User: The target is SCR-like protein from Trifolieae, and its sequence, possibly a single domain, is: MQKDDLINFCHQNMTLSGQCHESPSSKLHMDQSTFPLVTCFDVFNAKYGASAMTQKCTCQNLPQNKHICSCCINCVYTDGKSRC
The starting design is an antibody Fv, with each chain (H: heavy, L: light) numbered sequentially: VH: QVQLVQSGAEVKKPGSSVKVSCKASGGTSRGVATSWVRQAPGQGLEWMGRIGIKKGTTNYAQKFQGRVTITADKSTSTAYMELSSLRSEDTAVYYCARWELIFLGGYVFIVMNVWGQGTAVTVSS VL: DIQMTQSPSSLSASVGDRVTITCRASQSISYNLSWYQQKPGKAPKLLIYAASNLQSGVPSRFSGSGSGTDFTLTITSLQPEDFATYYCQQQTSNSLTFGQGTKVEIK

Backbone model:
């Protein structure tokens, strides 16, 4: 049964330098790191493409001036272990 | 691979303005920003500012604030740098350079990895 | 603004030599440092990003190290094509500065 896997969404993370910044047009934290020209959504869309259906991106600051972008994407692009 | 092609050399009089273009060609969804960097004869590299590809947000070096304007036309994939009130010390080669996302082992880096060929601008009486 | 100071300003070396160039930031920049090579009449070429990551297509004799304020570029066996000027470059969210450059010349 293959259709459930296509519609299932999984958490995926990516780490960047700098800190999270809040978007002026959104209440959610967005990736506007030391390079405030991209969001976590933009980073994921560049990596995985539109077919991943990237959504529900969050940004969390980490030690040593880093942050982590976490988005929900189609599980076929992940290890499938962390369902949204 | 993305390539950046700049407009040709310019000779200008003091007090005038110059506008240099930088056209990107070749596919890339990884582009983040275009920077402008200049180099006077025999001197080092000097960052002037940048423009974000997605939102058009600009960021200028303090030295050039008020004299430089960086713009972009998404429909032609072209960035522009205009420097006003030219003086002889503005004689330099002007480069555009592109910032791109690099993906490595769950990490993302933003690097200035693609450069245009340079545009020589000479300011003389 | 963050000042970037390179040492030395120039050096002479022979093919096969090990060459080190240092770059010091006036305040901590974590690992946000890149190294560039520039030959006369050409645009700069990215060698190293994030202090220690080798850019695709750059020979493995190039390496970078350091974090915080002190950074080093090393060439382990200098080749004829490595005679060039080298620049370090830092970036923060609104600041981007280059070191003054280090010219590597043939002895």
């Amino acid at each position: 049964m293959q259709k459930d896997d296509l519609i299932n969404f999984c958490h995926q993370n990516m780490t960047l330098s700098g800190q999270c910044h809040e978007s002026p047009s959104s209440k959610l934290h967005m990736d506007q790191s030391t390079f405030p020209l991209v969001t976590c959504f933009d980073v994921f869309n560049a990596k995985y493409g539109a077919s991943a259906m990237t959504q529900k991106c969050t940004c969390q600051n980490l030690p040593q001036n880093k942050h982590i972008c976490s988005c929900c994407i189609n599980c076929v692009y992940t290890d499938g272990k962390s369902r949204c | 691979q993305v390539q950046l092609v700049q407009s040709g050399a310019e000779v200008k009089k003091p007090g005038s303005s110059v506008k240099v273009s930088c056209k990107a060609s070749g596919g890339t969804s990884r582009g983040v920003a275009t920077s402008w960097v200049r180099q006077a004869p025999g001197q080092g590299l000097e960052w002037m500012g940048r423009i974000g590809i997605k939102k058009g947000t600009t960021n200028y070096a303090q030295k050039f604030q008020g004299r430089v304007t960086i713009t972009a036309d998404k429909s032609t994939s072209t960035a522009y740098m205009e420097l006003s009130s030219l003086r002889s010390e503005d004689t330099a080669v002007y480069y555009c350079a592109r910032w791109e996302l690099i993906f490595l082992g769950g990490y993302v880096f933003i690097v200035m990895n693609v450069w245009g060929q340079g545009t020589a601008v000479t300011v003389s009486s | 603004d963050i000042q970037m100071t390179q040492s030395p300003s120039s050096l002479s070396a022979s093919v096969g030599d090990r060459v080190t160039i240092t770059c010091r930031a006036s305040q901590s920049i974590s690992y946000n440092l890149s190294w560039y090579q520039q030959k006369p009449g050409k645009a700069p070429k990215l060698l190293i990003y994030a202090a220690s990551n080798l850019q695709s297509g750059v020979p493995s004799r190039f390496s970078g190290s350091g974090s915080g304020t002190d950074f080093t570029l090393t060439i382990t066996s200098l080749q004829p094509e490595d005679f060039a000027t080298y620049y370090c470059q830092q970036q923060t969210s609104n600041s981007l500065t280059f070191g003054q450059g280090t010219k590597v010349e043939i002895k």
All structures and binding outcomes discussed here are computed predictions, not measurements. The first variant is H:Arg50Leu/H:Phe103Ile. H:Arg50 packs against target Phe35 and Leu37, and H:Phe103 against target Met14, Ala46 and Lys47. Does this pair disrupt the binder's association with the target?

Model: No, association is predicted to be essentially unaffected, so the starting design stays the best design so far. H:Leu50 now packs on target Thr34 and Phe35, and H:Ile103 on target Val43, Ala46 and Lys47, in a different overall pose. Probably one greasy side chain can stand in for another at 103.

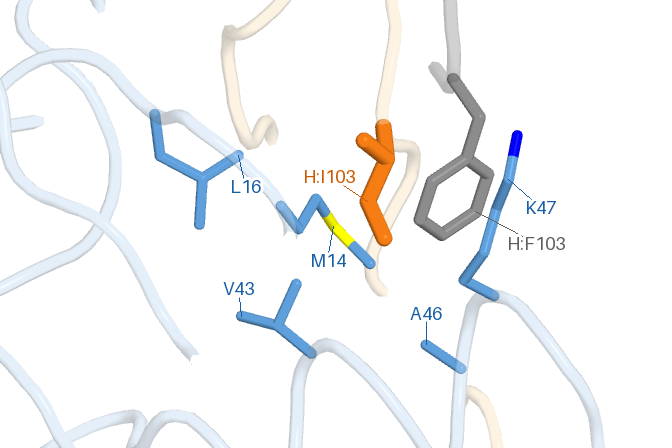
H:Phe103Ile, with the old side chain in gray, the new one in orange and target Met14, Leu16, Val43, Ala46 and Lys47 in blue. Only one of the repeated predictions is pictured each time, with dashes for its possible hydrogen bonds; the text goes by what most predictions agree on, which may be fewer bonds.

User: Next is H:Ala33Val/H:Leu101Ile. H:Ala33 only grazes target Leu37, while H:Leu101 packs on target Val43. Say whether the pair raises binding.

Model: It doesn't; it is predicted to lower it, and by a large margin. The model finds no trustworthy placement for this variant, so there are no new contacts to read. Both mutations keep the side chains nonpolar, so a change in polarity can't be the cause. Which one does the harm is unresolved.

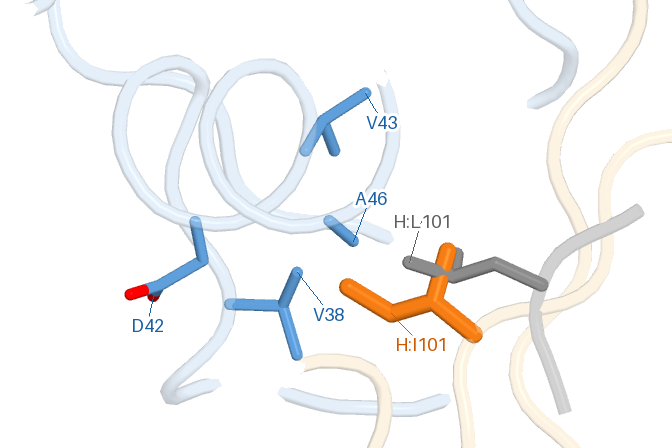
H:Leu101Ile beside target Val38, Asp42, Val43 and Ala46.

User: Take H:Val32Tyr/L:Thr92Tyr. H:Val32 packs on target Leu37 and Val38, and L:Thr92 lightly touches target Thr34. Would this variant be preferred over the best design so far for engaging the target?

Model: No, the best design so far is predicted to bind far better. Again the variant has no reliable modelled pose. One plausible reason is size: tyrosine is much larger than the valine that sits against Leu37 and Val38. The pair alone cannot show which mutation matters.

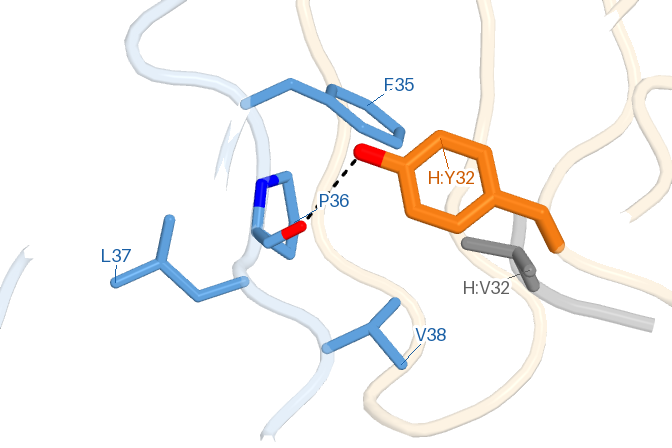
H:Val32Tyr beside target Phe35, Pro36, Leu37 and Val38.

User: Now a triple variant, H:Val32Lys/H:Arg50Leu/H:Phe103His. The original residues touch target Leu37 and Val38 (H:Val32), Phe35 and Leu37 (H:Arg50), and Met14, Ala46 and Lys47 (H:Phe103). Is binding better after these mutations, or not?

Model: Not. It's predicted to be much worse, with no dependable pose to inspect. H:Arg50Leu was tolerated beside H:Phe103Ile, so suspicion leans towards the other two. Each puts a more polar side chain where a nonpolar one met the target, which is a likely cost.

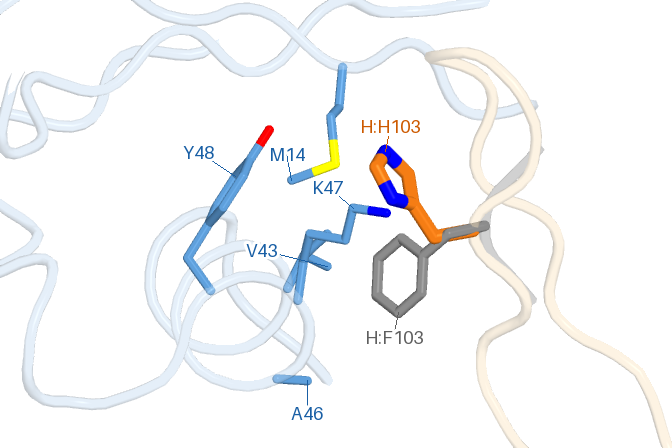
H:Phe103His, with the variant laid onto the earlier design's pose, beside target Met14, Val43, Ala46, Lys47 and Tyr48.

User: Evaluate H:Tyr107Glu/L:Thr92Tyr: better binder, worse binder, or equivalent? H:Tyr107 packs on target Thr15, and L:Thr92 just reaches target Thr34.

Model: Better binder, by prediction, and it becomes the best design so far. H:Glu107 makes only light contact with target Thr15 and Lys66, while L:Tyr92 packs on target Asn65. Glutamate's negative charge near Lys66 may help, but the pair does not divide the credit. Since L:Thr92Tyr is accepted here, the earlier failure with H:Val32Tyr points more towards position 32.

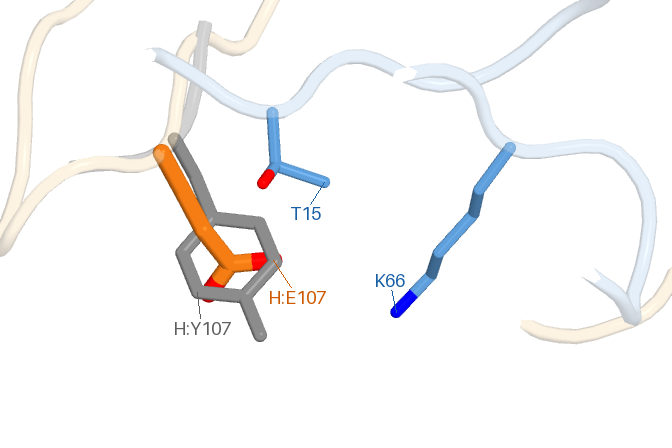
H:Tyr107Glu beside target Thr15 and Lys66.

User: On that background comes H:Arg50Leu/H:Val108Phe. H:Arg50 now packs on target Phe35. H:Val108 packs on target Met14, Leu16 and Val43, and its backbone hydrogen-bonds with the backbone of Thr15. Does this variant represent an improvement in binding to the target?

Model: No, a regression, and a large one in the predictions. No confident placement emerges, so the new contacts are unknown. Phenylalanine is considerably bulkier than valine, and a position already touching three target side chains may have no room for it. That is an inference, as H:Arg50Leu changes too.

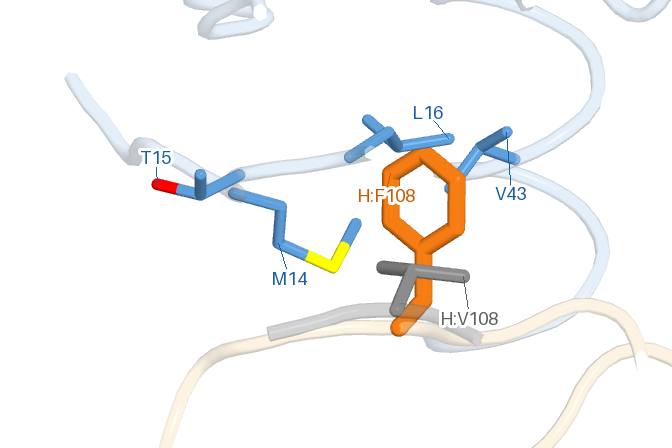
H:Val108Phe, with the variant laid onto the earlier design's pose, beside target Met14, Thr15, Leu16 and Val43.

User: Turning to the light chain, does L:Asn32His/L:Gln91Tyr disrupt the binder's association with the target? L:Asn32 skims target Ser17 and Asn65, and L:Gln91 has no lasting contact.

Model: Yes, association is predicted to be disrupted, though not drastically. Yet L:His32 packs on and hydrogen-bonds to target Ser17, L:Tyr91 packs on target Thr34, and H:Val32 gains target Phe35. The contacts only improve on paper, so they do not explain the loss.

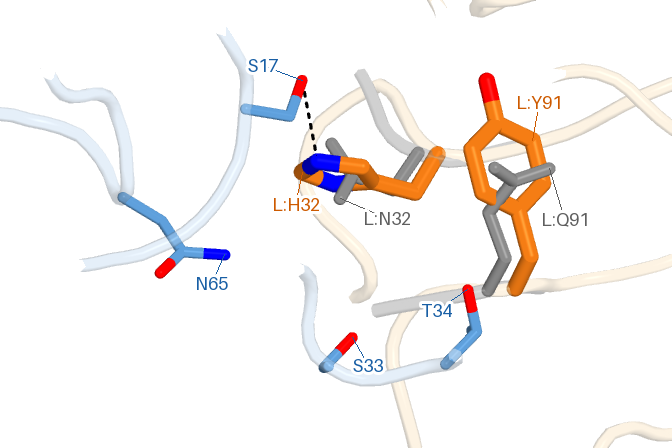
L:Asn32His and L:Gln91Tyr beside target Ser17, Ser33, Thr34 and Asn65.

User: Say whether H:Leu101Phe/H:Phe103Tyr raises binding. H:Leu101 now lightly touches target Ala46, and H:Phe103 packs on target Met14, Ala46 and Lys47.

Model: It doesn't; it is predicted to lower it greatly. H:Phe101 packs on target Asp42 and Ala46, and H:Tyr103 on target Met14, Leu16 and Lys47, but the whole pose has changed. The added bulk at 101 may force that rearrangement, though the two mutations are not separated.

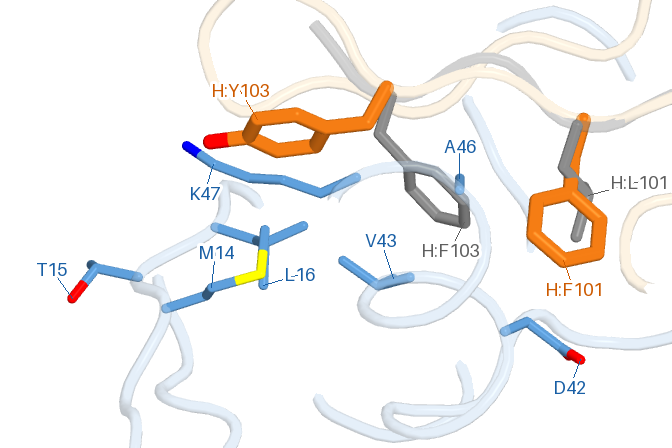
H:Phe103Tyr and H:Leu101Phe, with the old binder laid onto the new pose, beside target Met14, Thr15, Leu16, Asp42, Val43, Ala46 and Lys47.

User: Would the H:Arg50Glu/H:Lys55Leu variant be preferred over the best design so far for engaging the target? H:Arg50 packs on target Phe35, and H:Lys55 brushes target Leu37.

Model: No, the best design so far is predicted to bind far better. H:Glu50 still packs on Phe35, and H:Leu55 loses its light touch on Leu37. Such small contact changes do not account for so large a drop. The reversed charge at 50 may be part of it.

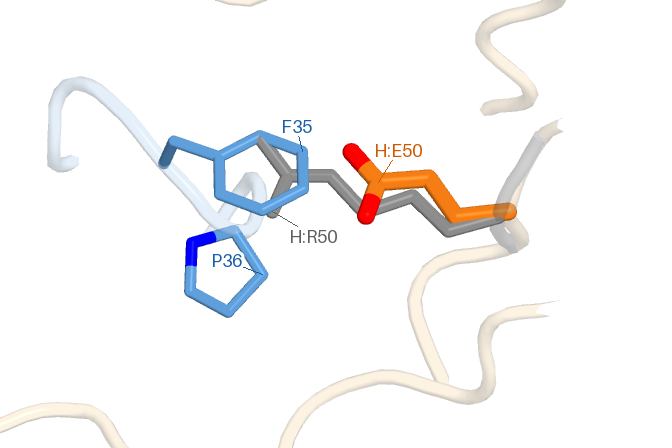
H:Arg50Glu, with the old binder laid onto the new pose, beside target Phe35 and Pro36.

User: Is binding better after H:Arg50Gln/H:Asn59Ser, or not? H:Arg50 packs on target Phe35, and H:Asn59 makes no steady contact.

Model: Not. It's predicted to be worse. H:Gln50 keeps Phe35 and adds a side-chain hydrogen bond to the backbone of target Thr34, while H:Ser59 still touches nothing steadily. L:Tyr31 gains packing on target Ser17, but H:Lys54 stops packing on target Asp42. Weakening that pairing of opposite charges is a plausible cause.

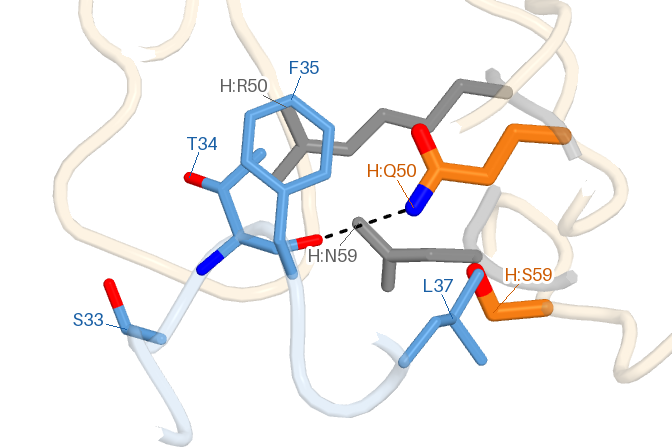
H:Arg50Gln and H:Asn59Ser beside target Ser33, Thr34, Phe35 and Leu37.

User: Evaluate H:Ile51Thr/H:Phe103Ser: better binder, worse binder, or equivalent? H:Ile51 grazes target Pro36, and H:Phe103 packs on target Met14, Ala46 and Lys47.

Model: Worse binder, by a wide predicted margin, with no pose reliable enough to give new contacts. Serine is small and polar, so it probably cannot replace the nonpolar surface of H:Phe103. H:Ile51Thr may contribute as well.

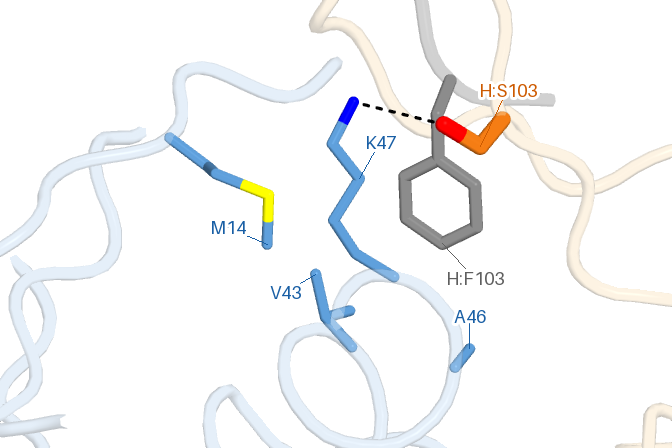
H:Phe103Ser beside target Met14, Val43, Ala46 and Lys47.

User: Does H:Val32Met/H:Thr57Ser represent an improvement in binding to the target? H:Val32 packs on target Val38, and H:Thr57 makes slight contact with target Pro36.

Model: No, a regression, predicted to be large. H:Met32 still packs on Val38, but H:Ser57 has no steady contact. The pose shifts, costing H:Lys54 its packing on target Asp42 and H:Val108 its packing on target Met14. Methionine's greater length may drive the shift, though H:Thr57Ser is not ruled out.

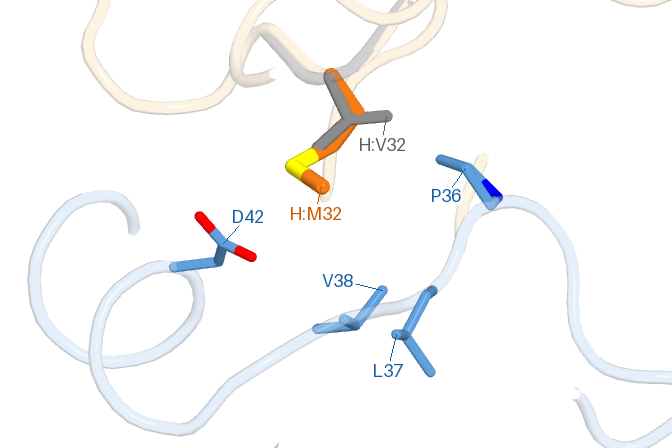
H:Val32Met, with the old binder laid onto the new pose, beside target Pro36, Leu37, Val38 and Asp42.

User: Does H:Asn59Tyr/H:Leu101Tyr/L:Gln91Leu disrupt the binder's association with the target? Only H:Leu101 has a contact to start with, a light one to target Ala46.

Model: Yes, association is predicted to be severely disrupted. H:Tyr101 only brushes target Pro36, Val38 and Asp42, L:Leu91 skims target Met30, and H:Tyr59 reaches nothing steadily. As the pose shifts, H:Val32 loses Val38 and H:Lys54 loses Asp42. A large, more polar residue at 101 is a reasonable suspect, not a proven one.

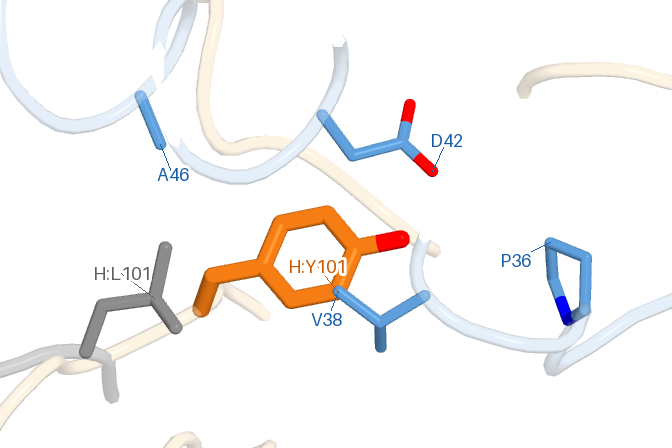
H:Leu101Tyr beside target Pro36, Val38, Asp42 and Ala46.

User: Say whether H:Lys55Tyr/H:Thr57Lys/L:Gln55His raises binding. H:Lys55 grazes target Leu37, H:Thr57 grazes target Pro36, and L:Gln55 has no steady contact.

Model: It does, according to the predictions, and this is now the best design so far. H:Tyr55 packs on target Leu37, Thr39 and Asp42 and hydrogen-bonds to Asp42. H:Lys57 packs on target Phe35, and H:Ala33 gains Leu37. L:His55 still touches nothing steadily. Tyrosine suits a mixed patch because it can pack and hydrogen-bond, but the credit stays shared.

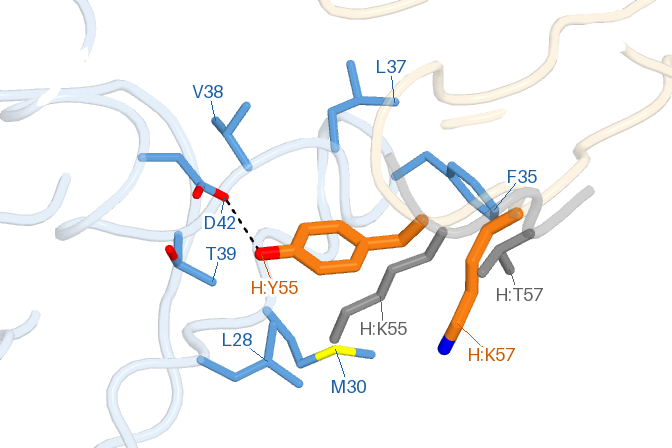
H:Lys55Tyr and H:Thr57Lys beside target Leu28, Met30, Phe35, Leu37, Val38, Thr39 and Asp42.

User: Would the H:Gly106Leu/L:Ser30Tyr variant be preferred over the best design so far for engaging the target? H:Gly106 shares a backbone-to-backbone hydrogen bond with target Thr15, and L:Ser30 lightly touches target Gln64.

Model: Yes, it is predicted to bind better, and it takes over as the best design so far. H:Leu106 keeps the backbone bond and packs on target Gln12 and Met14, while L:Tyr30 packs on target Gln64 and Asn65. H:Lys57 adds Pro36, H:Phe103 adds Val43, and the backbone of H:Gly105 hydrogen-bonds to target Lys47. Both mutations supply side-chain surface that was missing, a likely but undivided benefit.

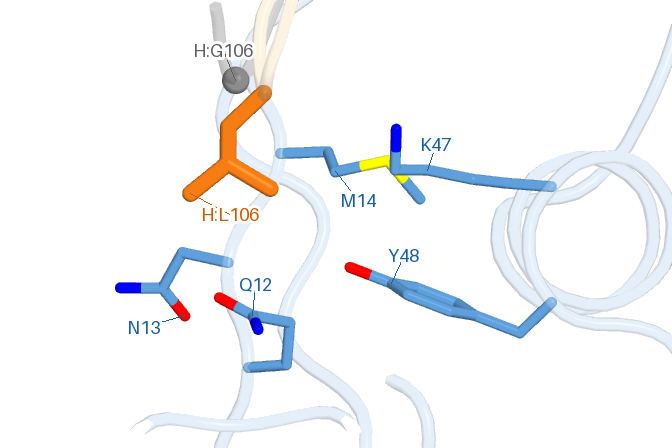
H:Gly106Leu beside target Gln12, Asn13, Met14, Lys47 and Tyr48.

User: Is binding better after H:Ala33Pro/H:Lys57Arg/L:Tyr30Arg, or not? H:Ala33 packs on target Leu37, H:Lys57 on target Phe35 and Pro36, and L:Tyr30 on target Gln64 and Asn65.

Model: Not. It's predicted to be much worse. H:Pro33 and L:Arg30 lose steady contact, though H:Arg57 packs on target His29, Phe35 and Leu37, and H:Arg50 gains Leu37. The shifted pose also loses H:Val32 on Val38 and the hydrogen bonds from H:Tyr55 to Asp42 and from the backbone of H:Gly105 to Lys47. These combined losses probably outweigh the gains, but no single mutation can be blamed.

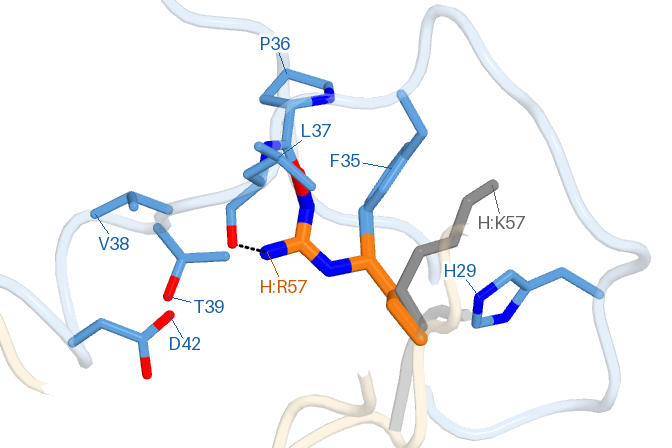
H:Lys57Arg, with the old binder laid onto the new pose, beside target His29, Phe35, Pro36, Leu37, Val38, Thr39 and Asp42.

User: Evaluate H:Tyr55His/H:Ile110Val: better binder, worse binder, or equivalent? H:Tyr55 packs on target Leu37, Thr39 and Asp42 and hydrogen-bonds to Asp42, and H:Ile110 skims target Val38.

Model: Equivalent, in the predictions, so the best design so far is unchanged. H:His55 keeps only Leu37, H:Val110 has no steady contact, and H:Lys57 loses Pro36. In return, H:Arg50 packs on Leu37 and L:Asn32 hydrogen-bonds to target Ser17. Those gains may offset the losses.

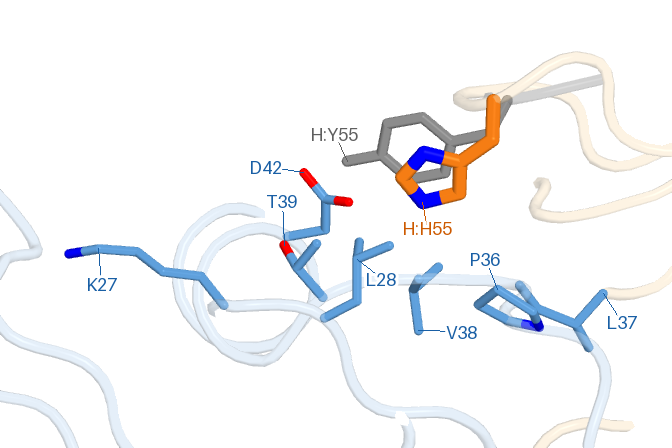
H:Tyr55His beside target Lys27, Leu28, Pro36, Leu37, Val38, Thr39 and Asp42.

User: Does L:Ser93Thr/L:Asn94Tyr represent an improvement in binding to the target? Neither original residue has a steady contact.

Model: No; binding is predicted to be neither better nor worse. L:Thr93 lightly touches target Thr34, and L:Tyr94 lightly touches target Ser33 and Thr34. Such glancing contacts probably add little.

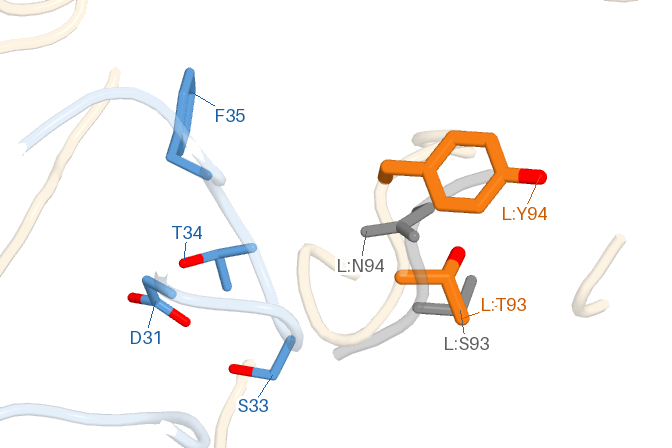
L:Asn94Tyr and L:Ser93Thr beside target Asp31, Ser33, Thr34 and Phe35.

User: Which design is best overall, then?

Model: The one carrying H:Tyr107Glu, L:Thr92Tyr, H:Lys55Tyr, H:Thr57Lys, L:Gln55His, H:Gly106Leu and L:Ser30Tyr. It is predicted to bind far better than the starting design: VH: QVQLVQSGAEVKKPGSSVKVSCKASGGTSRGVATSWVRQAPGQGLEWMGRIGIKYGKTNYAQKFQGRVTITADKSTSTAYMELSSLRSEDTAVYYCARWELIFLGLEVFIVMNVWGQGTAVTVSS VL: DIQMTQSPSSLSASVGDRVTITCRASQSIYYNLSWYQQKPGKAPKLLIYAASNLHSGVPSRFSGSGSGTDFTLTITSLQPEDFATYYCQQQYSNSLTFGQGTKVEIK

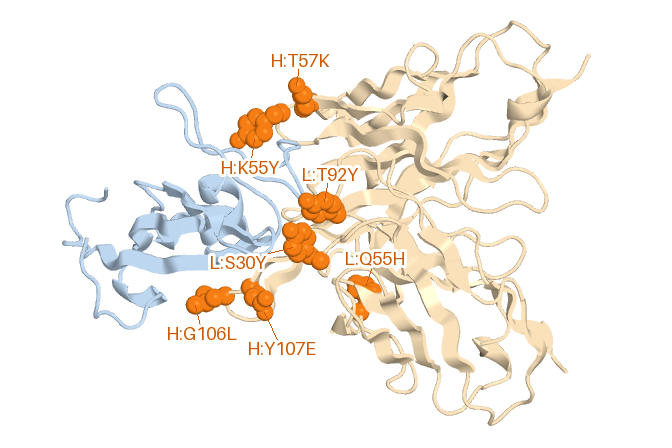
The whole final complex, with the target in pale blue, the binder in pale orange and the side chains that differ from the start as orange spheres.

User: What does this target want from a binder?

Model: The predictions favor a nonpolar heavy-chain core. Keep valine at H:32 and H:108, alanine at H:33 and leucine at H:101; every replacement tried there came in a variant predicted to be far worse, though always alongside other mutations. At H:103, keep a nonpolar side chain: phenylalanine serves and isoleucine was tolerated, while variants with histidine, tyrosine or serine fell far behind.

Around that core, H:Lys54 pairs its charge with target Asp42, and H:Tyr55 adds packing and a hydrogen bond, although histidine at 55 came out level in its pair. H:Lys57 packs on Phe35 and Pro36. H:Leu106 covers Gln12 and Met14 while its backbone, like that of H:Val108, bonds to Thr15. On the light chain, tyrosines at L:30 and L:92 suit the polar edge at Gln64 and Asn65.

Avoid glutamate or glutamine at H:50, where arginine remains the safer choice; leucine there gave mixed results. Be wary of bulk in the core, and of judging a mutation by its own contacts alone: several variants gained contacts yet were predicted to bind worse, often as the pose moved.